The binder covered a surface of a DUF6883 domain-containing protein from Alphaproteobacteria made up of an exposed loop, the short helix following it, and one face of a longer helix. The binder was a nanobody, numbered here sequentially along its chain, as is the target.

Target sequence: MATLPNGGRALVEPEKLTGYILNLAHRTGRNKARVFLAALGLSTANANVLGNALSMAAQDSEAILGRTDAFGAHYAVEFVLENEGKRALVRSLWTIRTGEDFPRLVSAFVKDRSDG

Starting binder: DVQLVESGGGLVQPGGSLRLSCAASGRISSLYNMGWFRQAPGKAREFVVAITGGGNTKDAVSLEGRFTISRDNAKNTVYLQINSLRPEDTAVYYCASLGSYATLVHGDPDLYKYWGQGTLVTVSS

Here is the predicted structure of the unmutated complex.
């Protein structure tokens, strides 16, 4: 099992959470934000729950290296998040930028279940 | 906007103690990484101690455990307790916010997004 390189020093910007990932008014991200609210009870009001969970996942969970290019190395991390008795699988996307040695959060979303 | 306001600096005698406060306002969560740095005259700004959103702390080893950070989430305030003060502790002390979640402390001042104006601590006999 491989984790993110230097995952304990992974950075999660709160503006990415409140301005995009959990922002119900975001032009391109609002549907994903609605799923976070419906599936996990997460919104901008409790964004710290997601921020802390993402930071812990970056340190502890299995990571899958995607592409490496001139801009950096790109990884995915999936983990189960529980909040207020609800559970969902979250996929998070990370980049270690060229010239840096720690991951930065790019995006996150709740993975849909199969059609039920 | 994020604003950080330090207070509690002053003149103290060697061997004394002092508690600094840093009130945070704006979009800073009480769970963000917060830290204290200091800058003595003619010296570079150096890491003193920081606390993560999860409550983990790390101090600069050279300071021999004399500097302790704590946090009051209800007040959005972090504190720096300085014990056994020495003349070499004379500096302007700055509160800073990483502006990001992380599990481990970052000590590099270049990664900190928000800074207070500083409070002067003078240690003289």
């Amino acid at each position: 099992m491989a984790t993110l390189p230097n995952g304990g020093r992974a950075l999660v910007e709160p503006e990415k959470l409140t301005g995009y990932i959990l922002n119900l008014a975001h032009r391109t991200g609002r549907n994903k934000a609605r799923v976070f609210l419906a599936a996990l009870g997460l919104s901008t009001a409790n964004a710290n729950v997601l921020g802390n969970a993402l930071s812990m996942a970056a340190q502890d969970s299995e990571a899958i290296l995607g592409r490496t290019d001139a801009f950096g190395a790109h990884y995915a991390v999936e983990f189960v998040l529980e909040n207020e008795g609800k559970r969902a699988l979250v996929r998070s996307l990370w980049t270690i930028r060229t010239g840096e040695d720690f991951p930065r959060l790019v995006s996150a979303f709740v993975k849909d279940r199969s059609d039920g | 906007d994020v604003q950080l306001v330090e207070s509690g600096g002053g003149l103290v005698q060697p061997g004394g103690s002092l508690r600094l406060s840093c009130a945070a306002s704006g979009r800073i969560s009480s769970l963000y990484n917060m830290g204290w740095f200091r800058q003595a005259p003619g010296k570079a700004r150096e890491f003193v101690v920081a606390i993560t959103g999860g409550g983990n702390t790390k101090d600069a080893v050279s300071l021999e455990g004399r500097f302790t950070i704590s946090r009051d989430n209800a007040k959005n305030t972090v504190y720096l307790q300085i014990n056994s003060l020495r003349p070499e502790d004379t500096a302007v002390y700055y509160c800073a916010s990483l502006g990001s979640y992380a599990t481990l402390v970052h000590g590099d001042p270049d990664l900190y997004k928000y800074w207070g104006q500083g409070t002067l601590v003078t240690v003289s006999s």

At the outset, the binder's CDR3 ran along the target's Gly8 to Val12 loop and reached the helix bearing Asn48 to Gln59, with CDR1 alongside. Each step edited the template, meaning the best design so far. All structures and outcomes here are a model's predictions, plausible but never measured.

## Step 1: Positions 100 and 101

The variant with serine 100 to glycine and tyrosine 101 to aspartate lost much predicted affinity. No reliable pose emerged. The binder's Tyr101 had lain against the target's Val12, Pro14, Leu17, Asn48 and Gly51, a largely nonpolar patch probably ill suited to a small, charged aspartate.

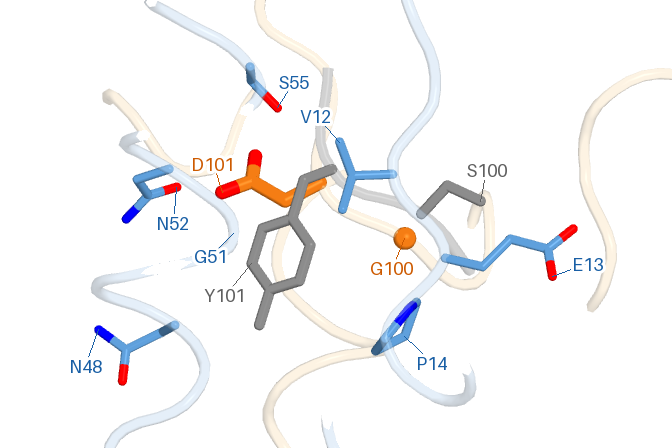
Aspartate 101 and glycine 100 overlaid on the template's pose near target Val12, Pro14 and Asn48, with old side chains gray, new ones orange and target residues blue. Here and below, any dashes link polar atoms that lie close in one sampled model; only those that persist from model to model count as bonds in the text.

## Step 2: Positions 102, 103 and 108

Incorporating alanine 102 to leucine, threonine 103 to valine and aspartate 108 to glycine sharply reduced predicted affinity. Thr103 had hydrogen-bonded to the target's Gly8 and Ser55, while the other two contributed little contact. Without a credible pose, no single edit could be blamed.

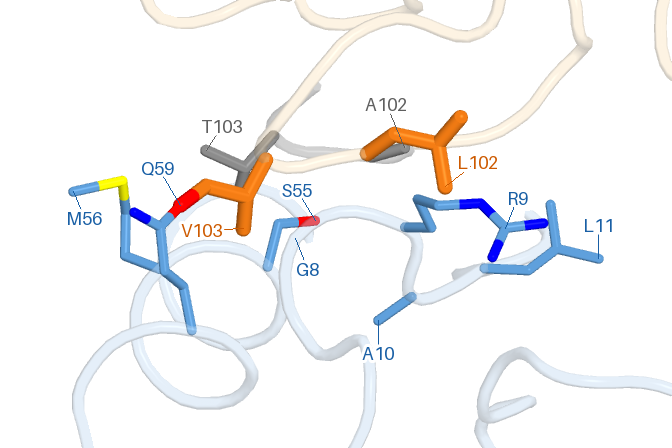
Leucine 102 and valine 103 near target Gly8, Ser55 and Gln59.

## Step 3: Positions 31, 99 and 113

Per the model, binding after leucine 31 to glutamine, glycine 99 to isoleucine and lysine 113 to glutamate moved far downward. The pose became uncertain. Lys113 had sat near the target's Glu13 and Glu15, which might repel another glutamate.

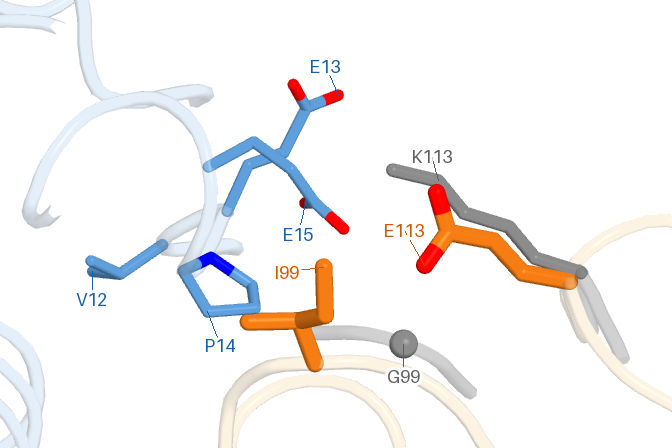
Isoleucine 99 and glutamate 113 overlaid near target Glu13, Pro14 and Glu15.

## Step 4: Positions 32, 100 and 101

The variant with tyrosine 32 to lysine, serine 100 to tyrosine and tyrosine 101 to isoleucine lost predicted affinity. It had no dependable pose. Both original tyrosines had touched the target's Pro14, and a ring at 100 apparently could not compensate.

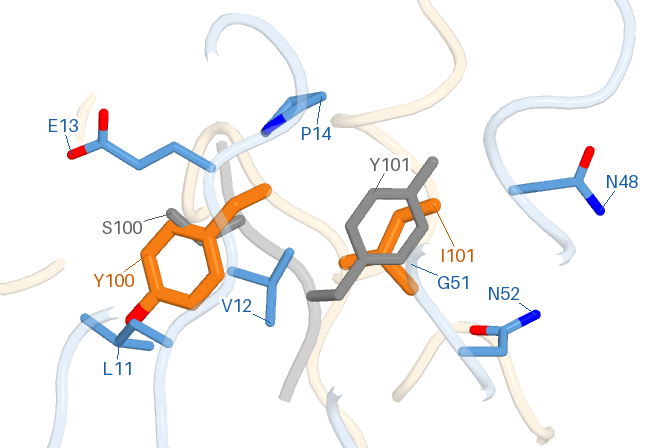
Tyrosine 100 and isoleucine 101 overlaid near target Leu11, Val12 and Pro14.

## Step 5: Positions 31, 107 and 111

Incorporating leucine 31 to proline, glycine 107 to serine and leucine 111 to valine greatly boosted predicted affinity. Val111 retained the target's Phe102 and added Leu11, both hydrophobic partners. The binder's Tyr101 reached Asn52, though CDR1 let go of Asn48 and Pro14. Pro31 and Ser107 made no lasting contact but may have steadied their loops. Credit could not be divided, and all three entered the template.

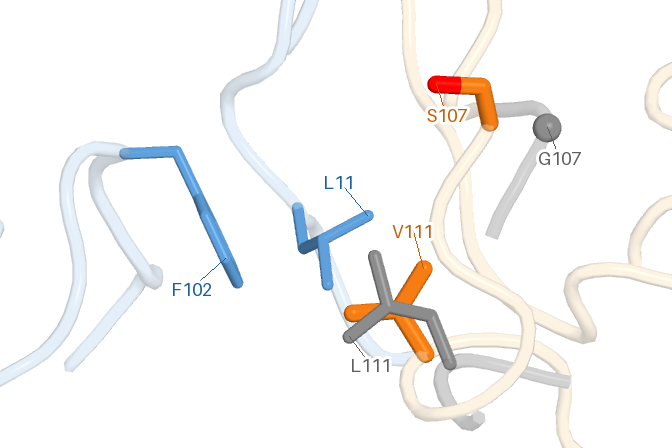
Valine 111 and serine 107, shown with target Leu11 and Phe102.

## Step 6: Position 102

Modelled binding after alanine 102 to leucine moved far downward. Alanine had grazed the target's Gly8, Ala10, Leu11 and Ser55. Leucine left no trustworthy pose, perhaps because this template's loop could not accommodate it.

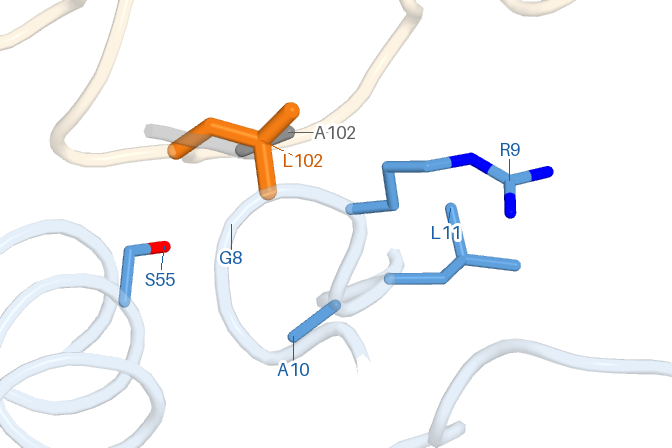
Leucine 102 near target Ala10, Leu11 and Ser55.

## Step 7: Positions 29, 99 and 103

The variant with serine 29 to threonine, glycine 99 to leucine and threonine 103 to serine lost much predicted affinity. Leu99 met the target's Pro14 as position 29 withdrew from it. Ser103 hydrogen-bonded to Ser55 and Gln59 but gave up threonine's packing, suggesting that polar bonds were a poor substitute.

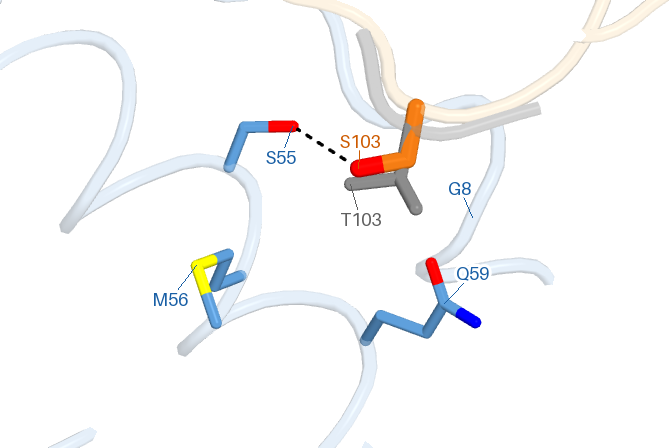
Serine 103 beside target Gly8, Ser55 and Gln59.

## Step 8: Positions 98 and 101

Incorporating leucine 98 to methionine and tyrosine 101 to phenylalanine reduced predicted affinity. Met98 only brushed the target's Leu11, where leucine had rested firmly. Phe101, lacking the hydroxyl, kept most of tyrosine's contacts but lost Asn52. Either loss could have mattered.

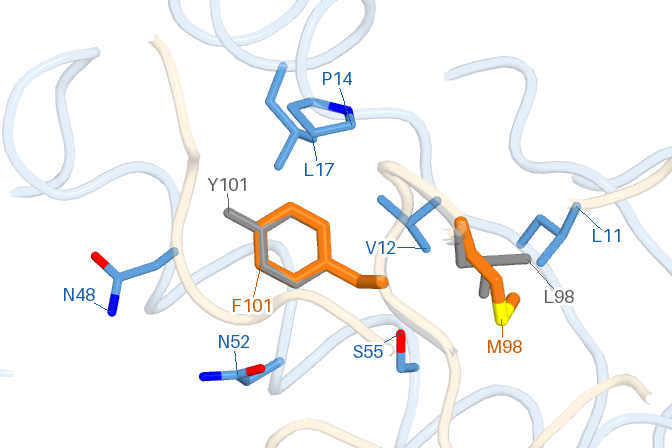
Methionine 98 and phenylalanine 101 with target Leu11, Pro14 and Asn52.

## Step 9: Positions 101, 104 and 106

Computed binding after tyrosine 101 to arginine, leucine 104 to isoleucine and histidine 106 to arginine moved far downward. No convincing pose remained. The original residues had hydrogen-bonded to the target's backbone at Val12, Gly8 and Arg9, respectively, so several anchors were probably disturbed together.

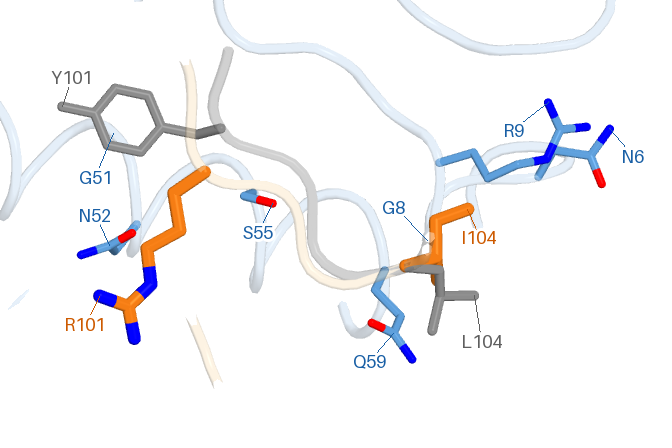
Arginine 101 and isoleucine 104 overlaid near target Gly8, Arg9 and Ser55.

## Step 10: Position 99

The glycine 99 to tyrosine variant lost much predicted affinity. The ring added contact with the target's Pro14 and Glu15, but the binder's Thr103 lost some hydrogen bonding to Ser55. Filling space at one site may have shifted the loop at another.

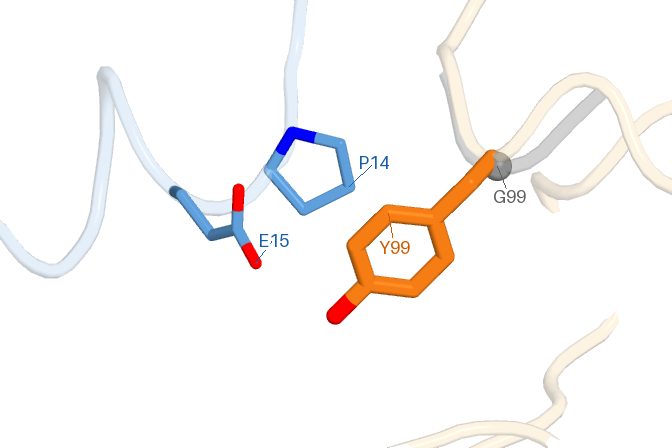
Tyrosine 99 beside target Pro14 and Glu15.

## Step 11: Position 103

Incorporating threonine 103 to valine boosted predicted affinity. Swapping a hydroxyl for a methyl preserved the backbone bond to the target's Gly8 and replaced hydrogen bonds to Ser55 with packing against Ser55 and Met56, alongside Gln59. This helix face seemed to prefer a nonpolar partner. Val103 joined the template.

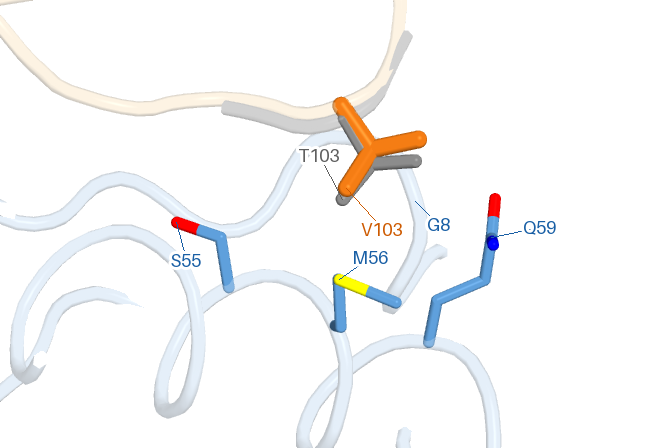
Valine 103 against target Ser55, Met56 and Gln59.

## Step 12: Positions 29, 100 and 101

Per the model, binding after serine 29 to glycine, serine 100 to glycine and tyrosine 101 to arginine fell steeply. The pose was unresolved. Neither serine had made firm contact, making the loss of Tyr101's ring a likely cause, although glycines can also loosen loops.

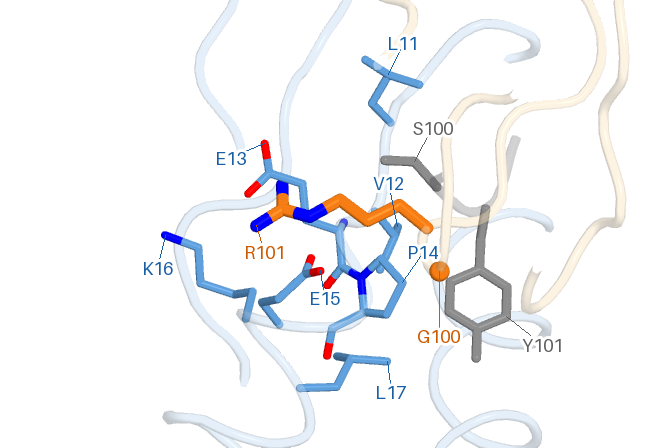
Glycine 100 and arginine 101 overlaid near target Val12, Pro14 and Leu17.

## Step 13: Positions 31 and 99

The variant with proline 31 to leucine and glycine 99 to tyrosine lost predicted affinity. Both new side chains reached the target's Pro14. That gain apparently did not repay the loss of Val103's contacts with Gly8 and Met56 and of the binder's Lys113 salt bridge to Glu15.

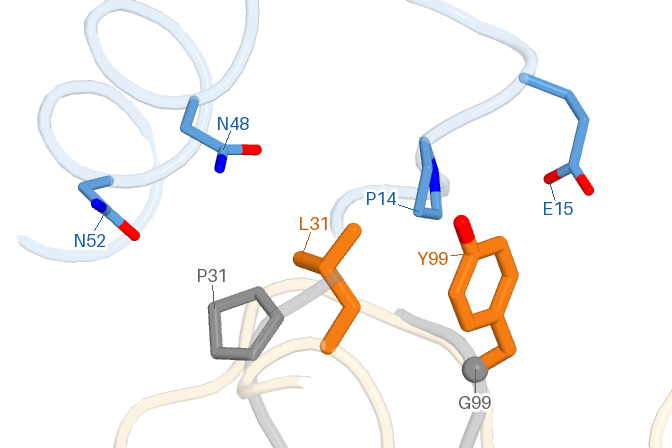
Leucine 31 and tyrosine 99 near target Pro14, Glu15 and Asn48.

## Step 14: Positions 98, 100 and 101

Incorporating leucine 98 to isoleucine, serine 100 to aspartate and tyrosine 101 to aspartate sharply reduced predicted affinity. The model could not settle on a pose. Besides removing the ring, these edits brought negative charge toward the target's Glu13 and Glu15, probably an unfavorable pairing.

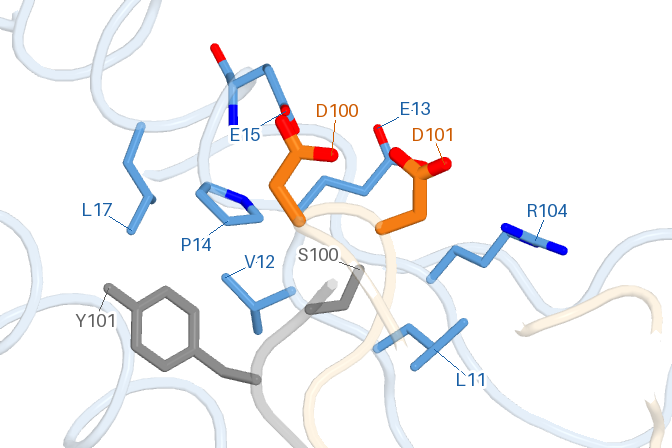
Aspartates 100 and 101 overlaid near target Glu13, Pro14 and Glu15.

## Step 15: Position 31

Modelled binding after proline 31 to glycine moved far downward. Neither residue held a steady target contact, although the binder's Tyr101 lost Asn52. Proline restricts the backbone whereas glycine frees it, so loop shape may explain what the contacts hardly did.

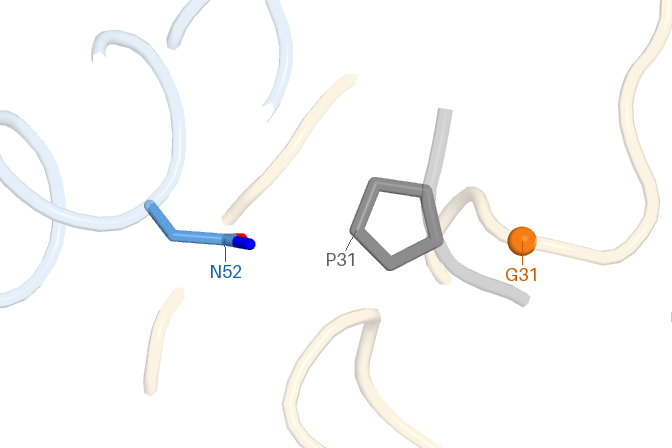
Glycine 31, shown with target Asn52.

## Step 16: Positions 31, 103 and 104

The variant with proline 31 to leucine, valine 103 to threonine and leucine 104 to valine lost much predicted affinity. No reliable pose survived. It reversed two adopted edits and shortened the residue lying against the target's Gly8, any of which could have contributed.

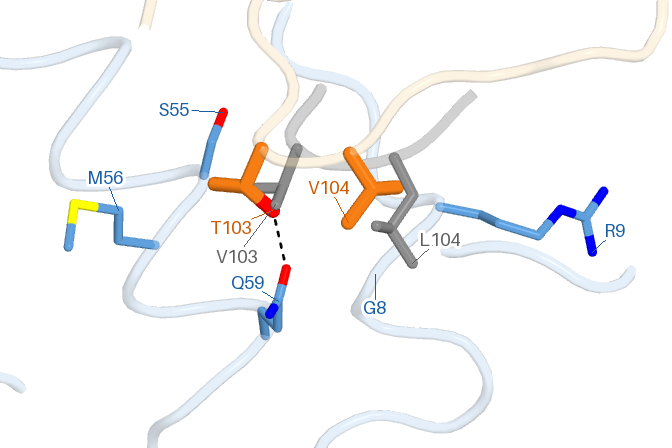
Threonine 103 and valine 104 near target Gly8, Ser55 and Met56.

## Step 17: Position 102

Incorporating alanine 102 to proline greatly reduced predicted affinity. The pose again became uncertain. Proline probably distorted the backbone between Tyr101 and Val103, which bonded to the target's Val12 and Gly8.

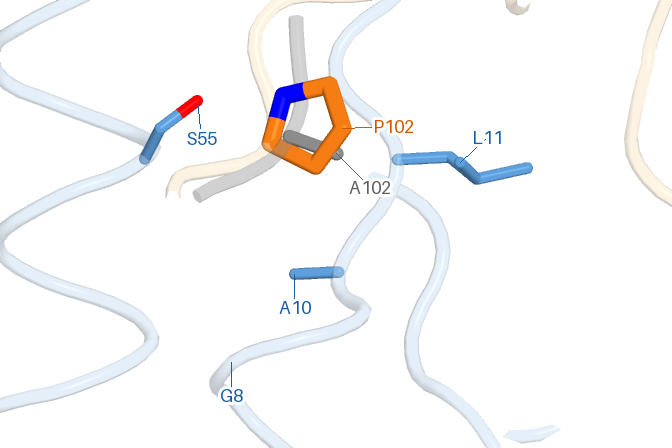
Proline 102 near target Gly8, Ala10 and Leu11.

## Step 18: Positions 99 and 102

Per the model, binding after glycine 99 to tyrosine and alanine 102 to leucine moved upward. Tyr99 rested on the target's Pro14 and Leu102 on Arg9. The binder's Ser100 and Tyr101 gained hydrogen bonds to Val12 and Ser55, respectively, while Val103's backbone bond, the Asn52 contact and the Glu15 salt bridge disappeared. Each edit had failed alone on the Thr103 template, so together, with Val103 present, they may have reseated the loop. Both were kept.

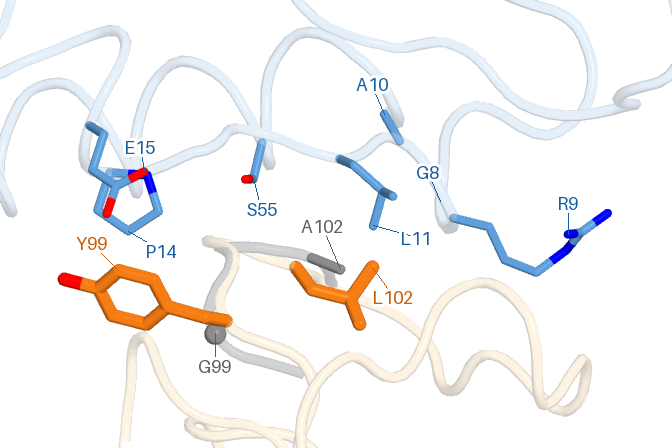
Tyrosine 99 and leucine 102 with target Arg9, Leu11 and Pro14.

## What the target wanted

Step 18 gave the best design, predicted to bind far better than the start. It carried Pro31, Tyr99, Leu102, Val103, Ser107 and Val111.

Final binder: DVQLVESGGGLVQPGGSLRLSCAASGRISSPYNMGWFRQAPGKAREFVVAITGGGNTKDAVSLEGRFTISRDNAKNTVYLQINSLRPEDTAVYYCASLYSYLVLVHSDPDVYKYWGQGTLVTVSS

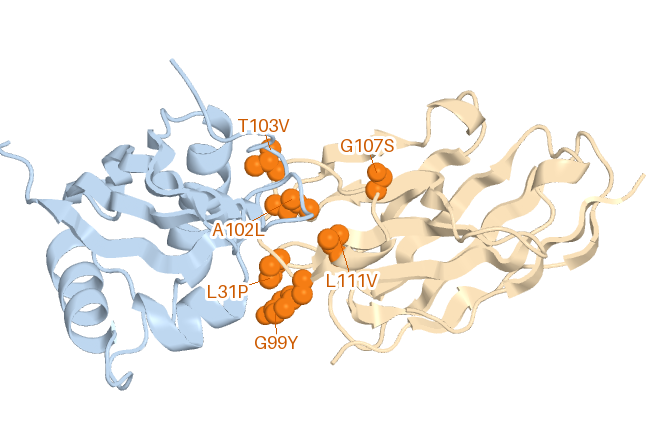
The final complex, with the target pale blue, the binder pale orange and changed side chains as orange spheres.

The predictions favored a CDR3 hydrogen-bonded to the target's backbone through Ser100, Tyr101, Leu104 and His106. Tyr101 supplied the central ring over Val12, Pro14 and Leu17, and every variant replacing it fared worse, though always with other edits. Position 103 suited a compact nonpolar side chain against Met56, valine served at 111 against Phe102, and position 31 favored rigid proline. Bulk at 99 and 102 helped only as a pair, and only in the later template.

The predictions argued against charged residues at 101, added acids near the target's Glu13 and Glu15, glycine at 31 and proline at 102, and against gaining a local contact at the expense of the whole loop's fit.